# Mutations in a minibinder against a gamma-glutamylcyclotransferase AIG2-like protein

The target was a gamma-glutamylcyclotransferase AIG2-like domain-containing protein from Verrucomicrobiota.

Target sequence: MNDELKTRVFVYGTLKPGGRYHEKFCGGFNFQFQPAKVRGQLFDFPHLNYPGATEVQNNWIQGMLLLFAEPPSQVLPALDELEGFSPDREPQLNEYYRKEVPVYDQDSEKSIGQGWCYFMNQERICKDGGIPISAGSWEEGEPA

Starting binder sequence: MSELLERYKRLFEEVYRRHFPDLAYILDEMLELFEEFMEADIDEIEEEIEERFPDLSVSQVRRIAHFYESMKRYYEEAKRELQ

Computed backbone of the complex, before any changes:
């Protein structure tokens, strides 16, 4: 059985090119990136200086689609570790979960395929005091 | 410790208890390190926490380190406003 020859990850926070964790968790791979967006609602956490998101379909999250040459089994484990996700852990113990979702070209809004995206459930958003970012774009160090 | 920094240490404790209940068992050490970490960069904070608490996950270390960095930013802004 062939593994996936390409892994697609949509990032909207500290994993974006130039973000705090980008080089540490992505820099060892062969990948391309392009501006993109997914459906969802973005949140800032004043005490954490990194964002979260929910899967709601009534807004957009702006970010970057990372297109890795390597298969998911090589790319995703380290990203999961940063994001506090394990498929083997009780869901409520994870900080984020991940899901493959439609990814859209930022300008045309045409689908450009599926990509992995990390989300939070609404209970964690509320617990951590998330503030919605209606514009759908997050920048490191910017006030909400 | 200055009065302003003491105020922010108390705020740190209050916010920590609210947002990090799963990590409450290390709070006393986080308070002992507070003054040092308010002068450190985030990479130094992450390394020290990983060394002292090797059982913490990468995401848990990230959450604590980012909390110190946010608190430092708020403290420095408040300090500038008193000039």
């Amino acid at each position: 059985m062939n593994d996936e020859l390409k892994t697609r990850v949509f990032v909207y926070g500290t994993l974006k090119p130039g973000g705090r964790y980008h080089e540490k968790f992505c820099g060892g791979f062969n990948f391309q990136f392009q501006p993109a967006k997914v459906r969802g609602q973005l949140f800032d956490f004043p005490h954490l200086n990194y964002p979260g998101a929910t899967e709601v379909q009534n807004n957009w999250i702006q970010g970057m689609l990372l297109l890795f040459a390597e298969p998911p089994s090589q790319v995703l484990p380290a990203l999961d570790e940063l994001e506090g996700f394990s498929p083997d852990r009780e869901p409520q113990l994870n900080e984020y979960y991940r899901k493959e979702v439609p990814v859209y070209d930022q300008d045309s809004e045409k689908s450009i395929g599926q990509g992995w995206c990390y989300f939070m459930n609404q209970e964690r958003i509320c617990k951590d005091g998330g503030i919605p970012i209606s514009a759908g774009s997050w920048e490191e160090g910017e006030p909400a | 410790m200055s009065e302003l920094l003491e105020r922010y240490k108390r705020l740190f404790e209050e916010v920590y208890r609210r947002h990090f209940p799963d990590l409450a068992y290390i709070l006393d050490e986080m308070l002992e390190l507070f003054e040092e970490f308010m002068e450190a960069d985030i990479d130094e904070i992450e390394e020290e926490i990983e060394e002292r608490f090797p059982d913490l996950s990468v995401s848990q270390v990230r959450r604590i380190a980012h909390f110190y960095e946010s608190m430092k930013r708020y403290y420095e802004e408040a300090k500038r406003e008193l000039q």

All structures and binding outcomes described here were predicted by computation, and none was measured experimentally.

## Round 1

The binder received two mutations, E to D at position 46 and R to E at position 63. E46, on helix 3, had packed against and hydrogen-bonded to target Y21, while R63, on helix 4, had formed salt bridges with target E95 and D128.

Computed binding went down sharply, and the starting design remained the parent. No reliable bound arrangement emerged. Charge repulsion at 63 and shorter reach at 46 were both plausible causes, but could not be separated.

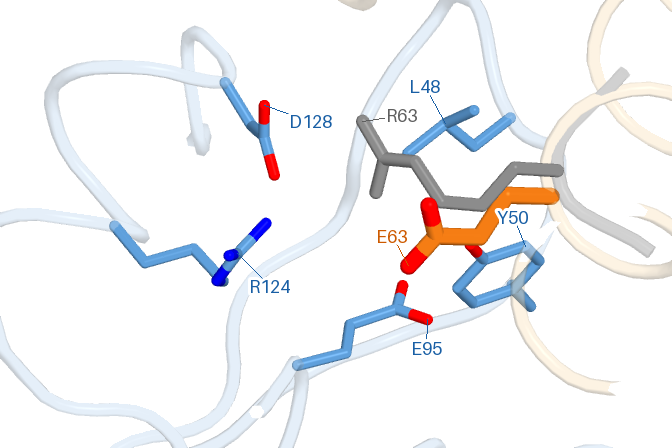
R to E at position 63, overlaid on the parent's pose near target E95, R124 and D128, with the old side chain gray, the new one orange and target residues blue. Only one of the repeated predictions is pictured each time, with dashes for its possible hydrogen bonds; the discussion ignores those that don't recur across predictions.

## Round 2

Binder helix 4 was mutated from F to W at position 67, where the phenyl ring had rested against target H47.

The mutation was computed to be unfavorable and was dropped. W67 still met H47, so the contacts did not explain the decline, though the larger ring may have fitted less well.

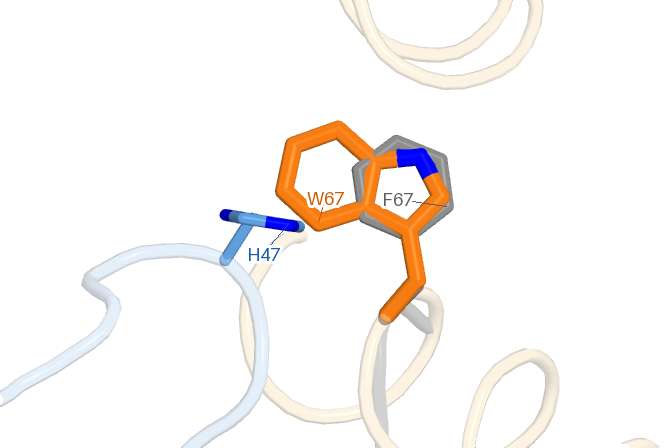
F to W at position 67, beside target H47.

## Round 3

E to D at position 46 was paired with S to D at position 59, on helix 4. Binder E46 had engaged target Y21, and S59 had only grazed target E81 through G84 and E95.

The pair was predicted to destabilize the complex severely and was discarded. The variant could not be placed with confidence. D59 may have been repelled by the surrounding glutamates, although the shortened residue 46, shared with round 1, could also have been responsible.

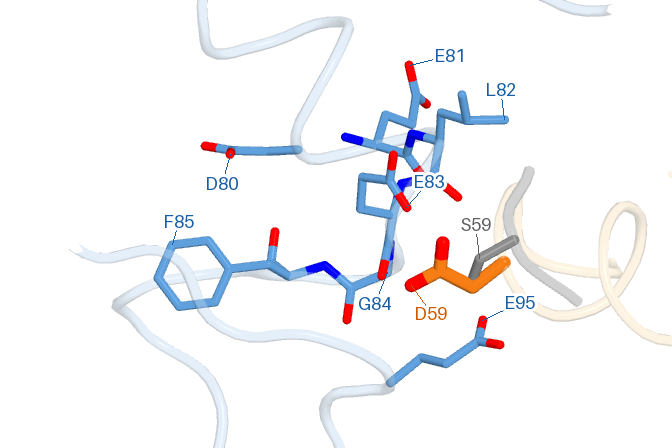
S to D at position 59, overlaid on the parent's pose near target E81, E83 and E95.

## Round 4

Binder helix 1 was changed from H to R at position 19. The histidine had contacted target H47 and D128 and hydrogen-bonded to the backbone of K127.

This was expected to hurt greatly, so the parent was retained. No dependable pose was obtained. Despite the nearby acid, arginine was perhaps too long for a site occupied by a compact ring.

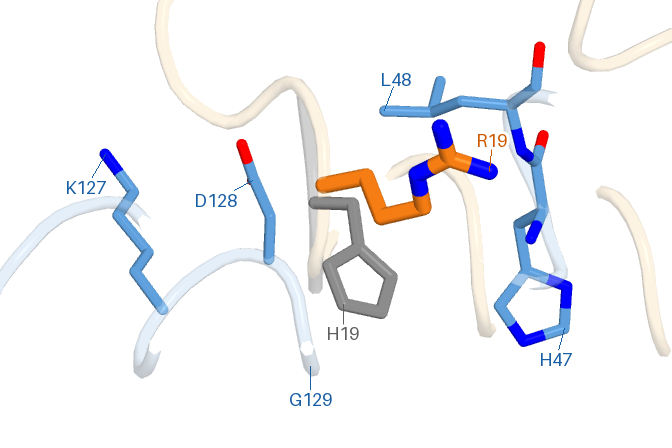
H to R at position 19, overlaid on the parent's pose near target H47, K127 and D128.

## Round 5

The mutation was E to D at position 69, on binder helix 4, where the glutamate had formed a salt bridge with target R20.

The modelled interaction got stronger, and the variant became the parent. D69 lost the salt bridge and scarcely reached R20, leaving the gain without an evident explanation in the contacts.

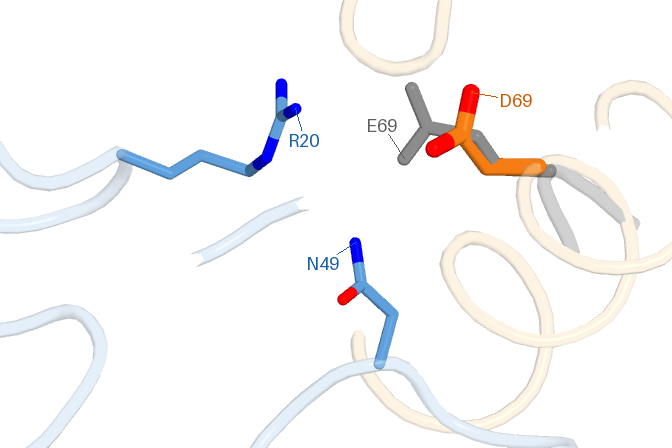
E to D at position 69, with target R20 and N49.

## Round 6

D to Q at position 43, on helix 3, accompanied R to E at position 62, on helix 4. Binder D43 had only brushed target R20. R62 had lain against target Y21, Y50 and L82, hydrogen-bonded to the L82 backbone and formed salt bridges with E83 and E95.

The combination was computed to be highly unfavorable and was not kept. Its binding geometry was uncertain. Placing a carboxylate between two target glutamates seemed the likelier cause, but neither mutation was tested alone.

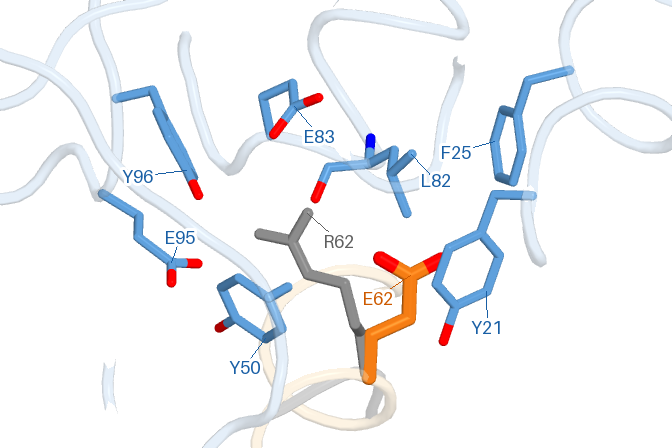
R to E at position 62, overlaid on the parent's pose near target Y21, L82, E83 and E95.

## Round 7

Binder helix 4 was mutated from V to Q at position 58. The valine had sat against target E81 and L82.

Computed binding fell steeply, and valine was retained. No well-defined complex was predicted. A longer, polar side chain probably suited the nonpolar surface of L82 poorly.

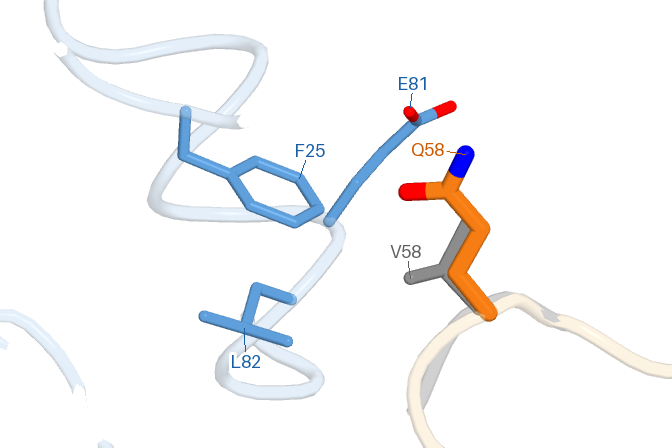
V to Q at position 58, overlaid on the parent's pose near target F25, E81 and L82.

## Round 8

The mutation was I to A at position 42, on binder helix 3, where isoleucine had leaned on target R20.

The modelled interaction became much weaker, and the parent stood. The variant lacked a trustworthy pose. Alanine may have been too small to cover the arginine side chain or to support the binder's own helical packing.

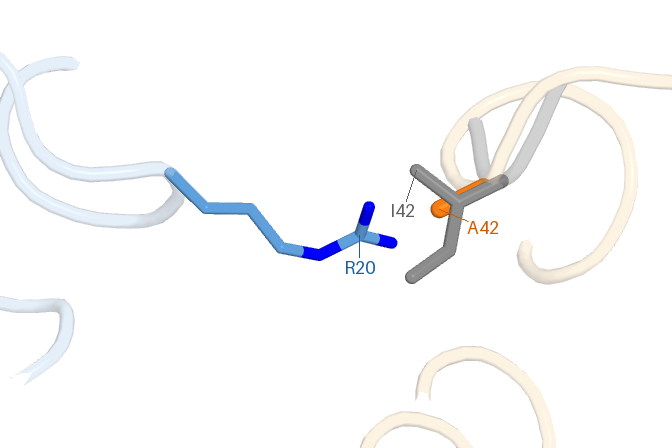
I to A at position 42, beside target R20.

## Round 9

Binder helix 4 received R to K at position 62 and H to M at position 66. R62 had contacted target Y21, Y50 and L82 and paired with E83 and E95. H66 had packed against target Y21, L48 and Y50, hydrogen-bonding to Y21 and the L48 backbone.

Together these were predicted to stabilize the complex, and both joined D69 in the parent. K62 kept the contacts with Y21, L82 and E83 but gave up Y50 and E95, while M66 lay against target R20, Y21, N49 and E140. Binder H19 and F20 gained contact with target L48, and V58 with target F25, although H19 and Y74 lost hydrogen bonds to the target backbone. Improved nonpolar packing may have outweighed the lost polar bonds, but neither mutation could be credited individually.

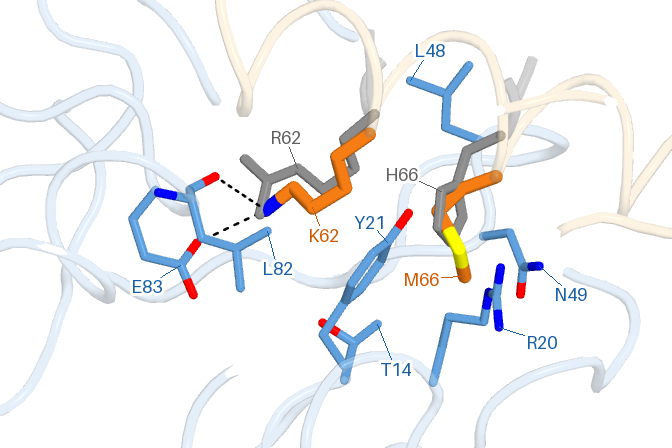
R to K at position 62 and H to M at position 66, with target R20, Y21, N49, L82 and E83.

## Round 10

The binder was changed from R to H at position 63. In this parent, R63 had rested on target Y50 and E95, forming a salt bridge with the latter.

The change was expected to hurt and was set aside. H63 touched both residues but offered E95 a hydrogen bond in place of the salt bridge. Binder S59 lost a backbone hydrogen bond to target E81, while F67 gained contact with target L48. Consistent with round 1, this suggested a preference for positive charge at 63.

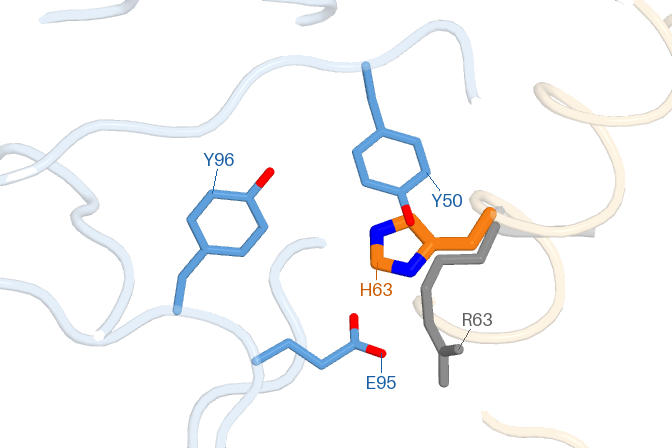
R to H at position 63, with target Y50, E95 and Y96.

## Round 11

Binder helix 4 was mutated from A to V at position 65, where alanine had made only marginal contact with target Y21.

Computed binding went up, and the mutation was carried forward. V65 packed against target R20, and binder M66 reached target T14. The added nonpolar surface probably compensated for binder D69 approaching the like-charged target E140 and for binder M71 losing its packing with target H47.

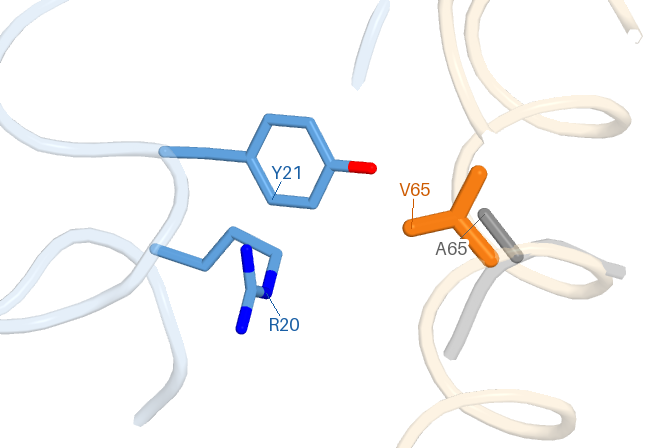
A to V at position 65, with target R20 and Y21.

## Round 12

The mutation was E to R at position 46. Besides its packing and hydrogen bond with target Y21, binder E46 now had a salt bridge to target K24.

Arginine was predicted to destabilize the complex and was not adopted. R46 lost those interactions and put a positive charge near K24, and a salt bridge between binder D43 and target R20 disappeared. Repulsion and the lost contacts likely both contributed.

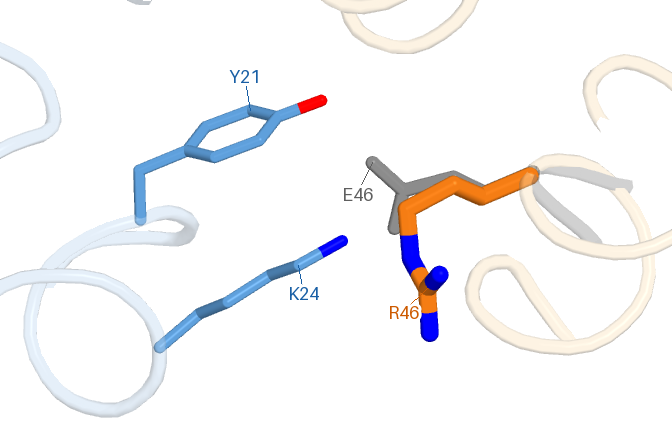
E to R at position 46, with target Y21 and K24.

## Round 13

Binder helix 1 was changed from V to I at position 15, where valine had contacted target H47.

Computed binding was essentially unchanged, and the parent was kept. I15 preserved that contact, while binder F20 lost its packing with target L48. The extra carbon appeared to be tolerated without benefit.

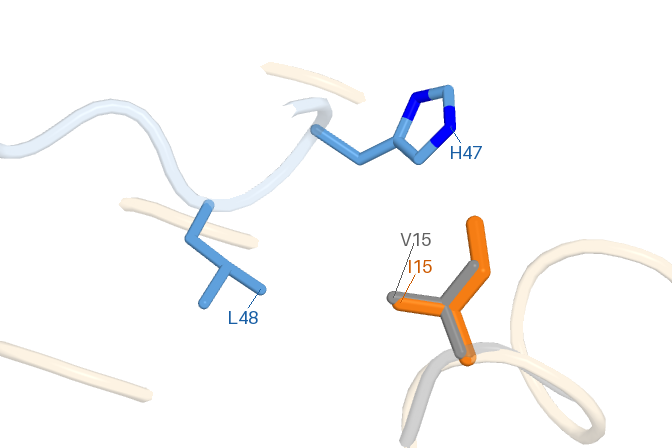
V to I at position 15, with target H47 and L48.

## Round 14

Binder helix 4 received V to L at position 61, which had lain just within reach of target Y21.

The mutation was expected neither to help nor to hurt and was not retained. L61 stayed equally peripheral, which probably limited its effect, although binder E46 no longer packed against Y21.

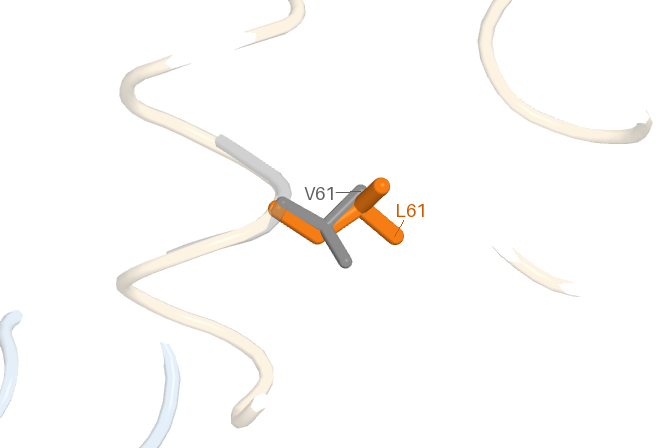
V to L at position 61, with no target residue near enough to be drawn.

## Round 15

The mutation was M to V at position 71, on binder helix 4, where methionine had skimmed target H47.

The modelled interaction remained about as strong, leaving the parent in place. V71 made no persistent target contact, suggesting that this position contributed little to the interface.

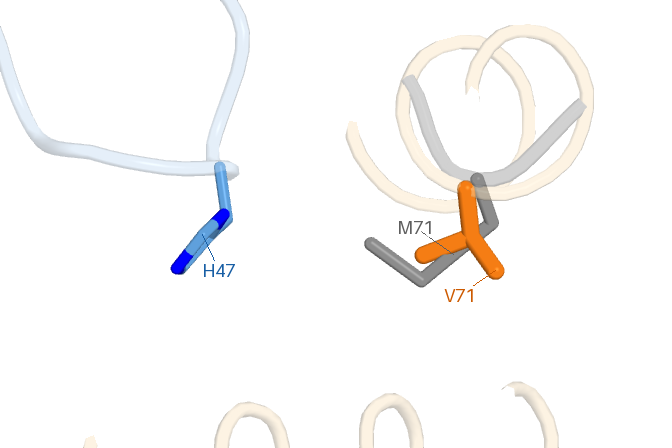
M to V at position 71, near target H47.

## Round 16

Binder helix 4 was mutated from Y to W at position 74. The tyrosine had packed against and hydrogen-bonded to target H47.

The change was computed to be roughly neutral, and tyrosine was kept. W74 lost the hydrogen bond but contacted target H47 and P143, and binder M71 regained its packing with H47. These gains and losses may have cancelled.

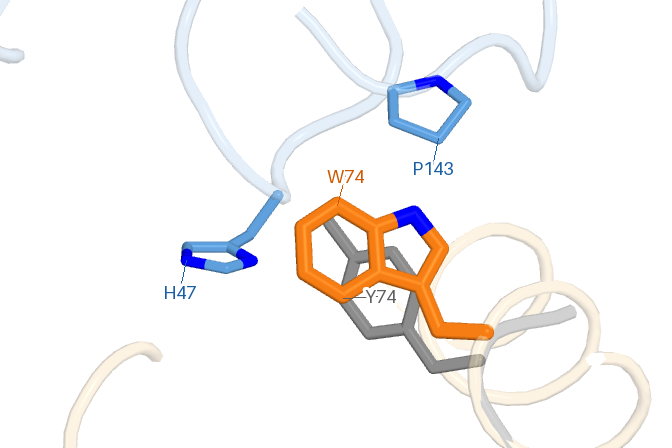
Y to W at position 74, with target H47 and P143.

## Final design and target preferences

The best design came from round 11, and its modelled interaction was far stronger than that of the starting binder. It carried R to K at position 62, A to V at position 65, H to M at position 66 and E to D at position 69.

Final binder sequence: MSELLERYKRLFEEVYRRHFPDLAYILDEMLELFEEFMEADIDEIEEEIEERFPDLSVSQVKRIVMFYDSMKRYYEEAKRELQ

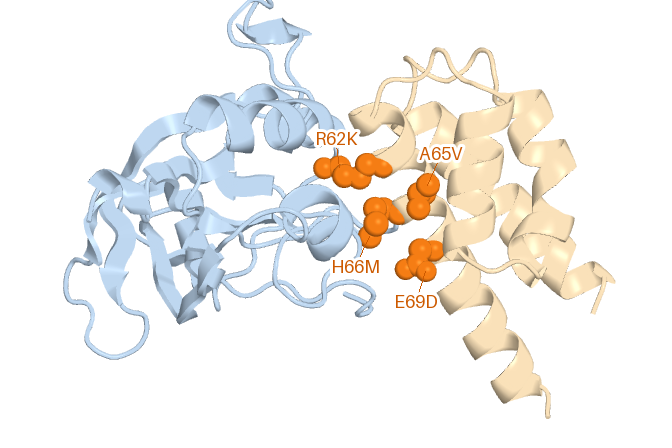
The final complex, with the target pale blue, the binder pale orange and side chains differing from the start shown as orange spheres.

The predictions favored an interface centered on binder helix 4, with positive side chains at 62 and 63 facing target E83 and E95. Around them, they favored nonpolar packing: valine at 58 against target F25 and L82, valine at 65 against R20, and methionine at 66, tested only alongside lysine at 62, across R20 and Y21. Aspartate was preferred to glutamate at 69. On the other helices, they supported keeping isoleucine at 42 on target R20, glutamate at 46 beside Y21 and K24, and histidine at 19 near L48 and D128.

The predictions argued against arginine at binder positions 19 or 46, alanine at 42, glutamine at 58, histidine at 63 and tryptophan at 67. They also disfavored variants with acids at 59, 62 or 63, facing the target's acidic patch, although each carried a second mutation. The substitutions tried at 15, 61, 71 and 74 made little difference to computed binding.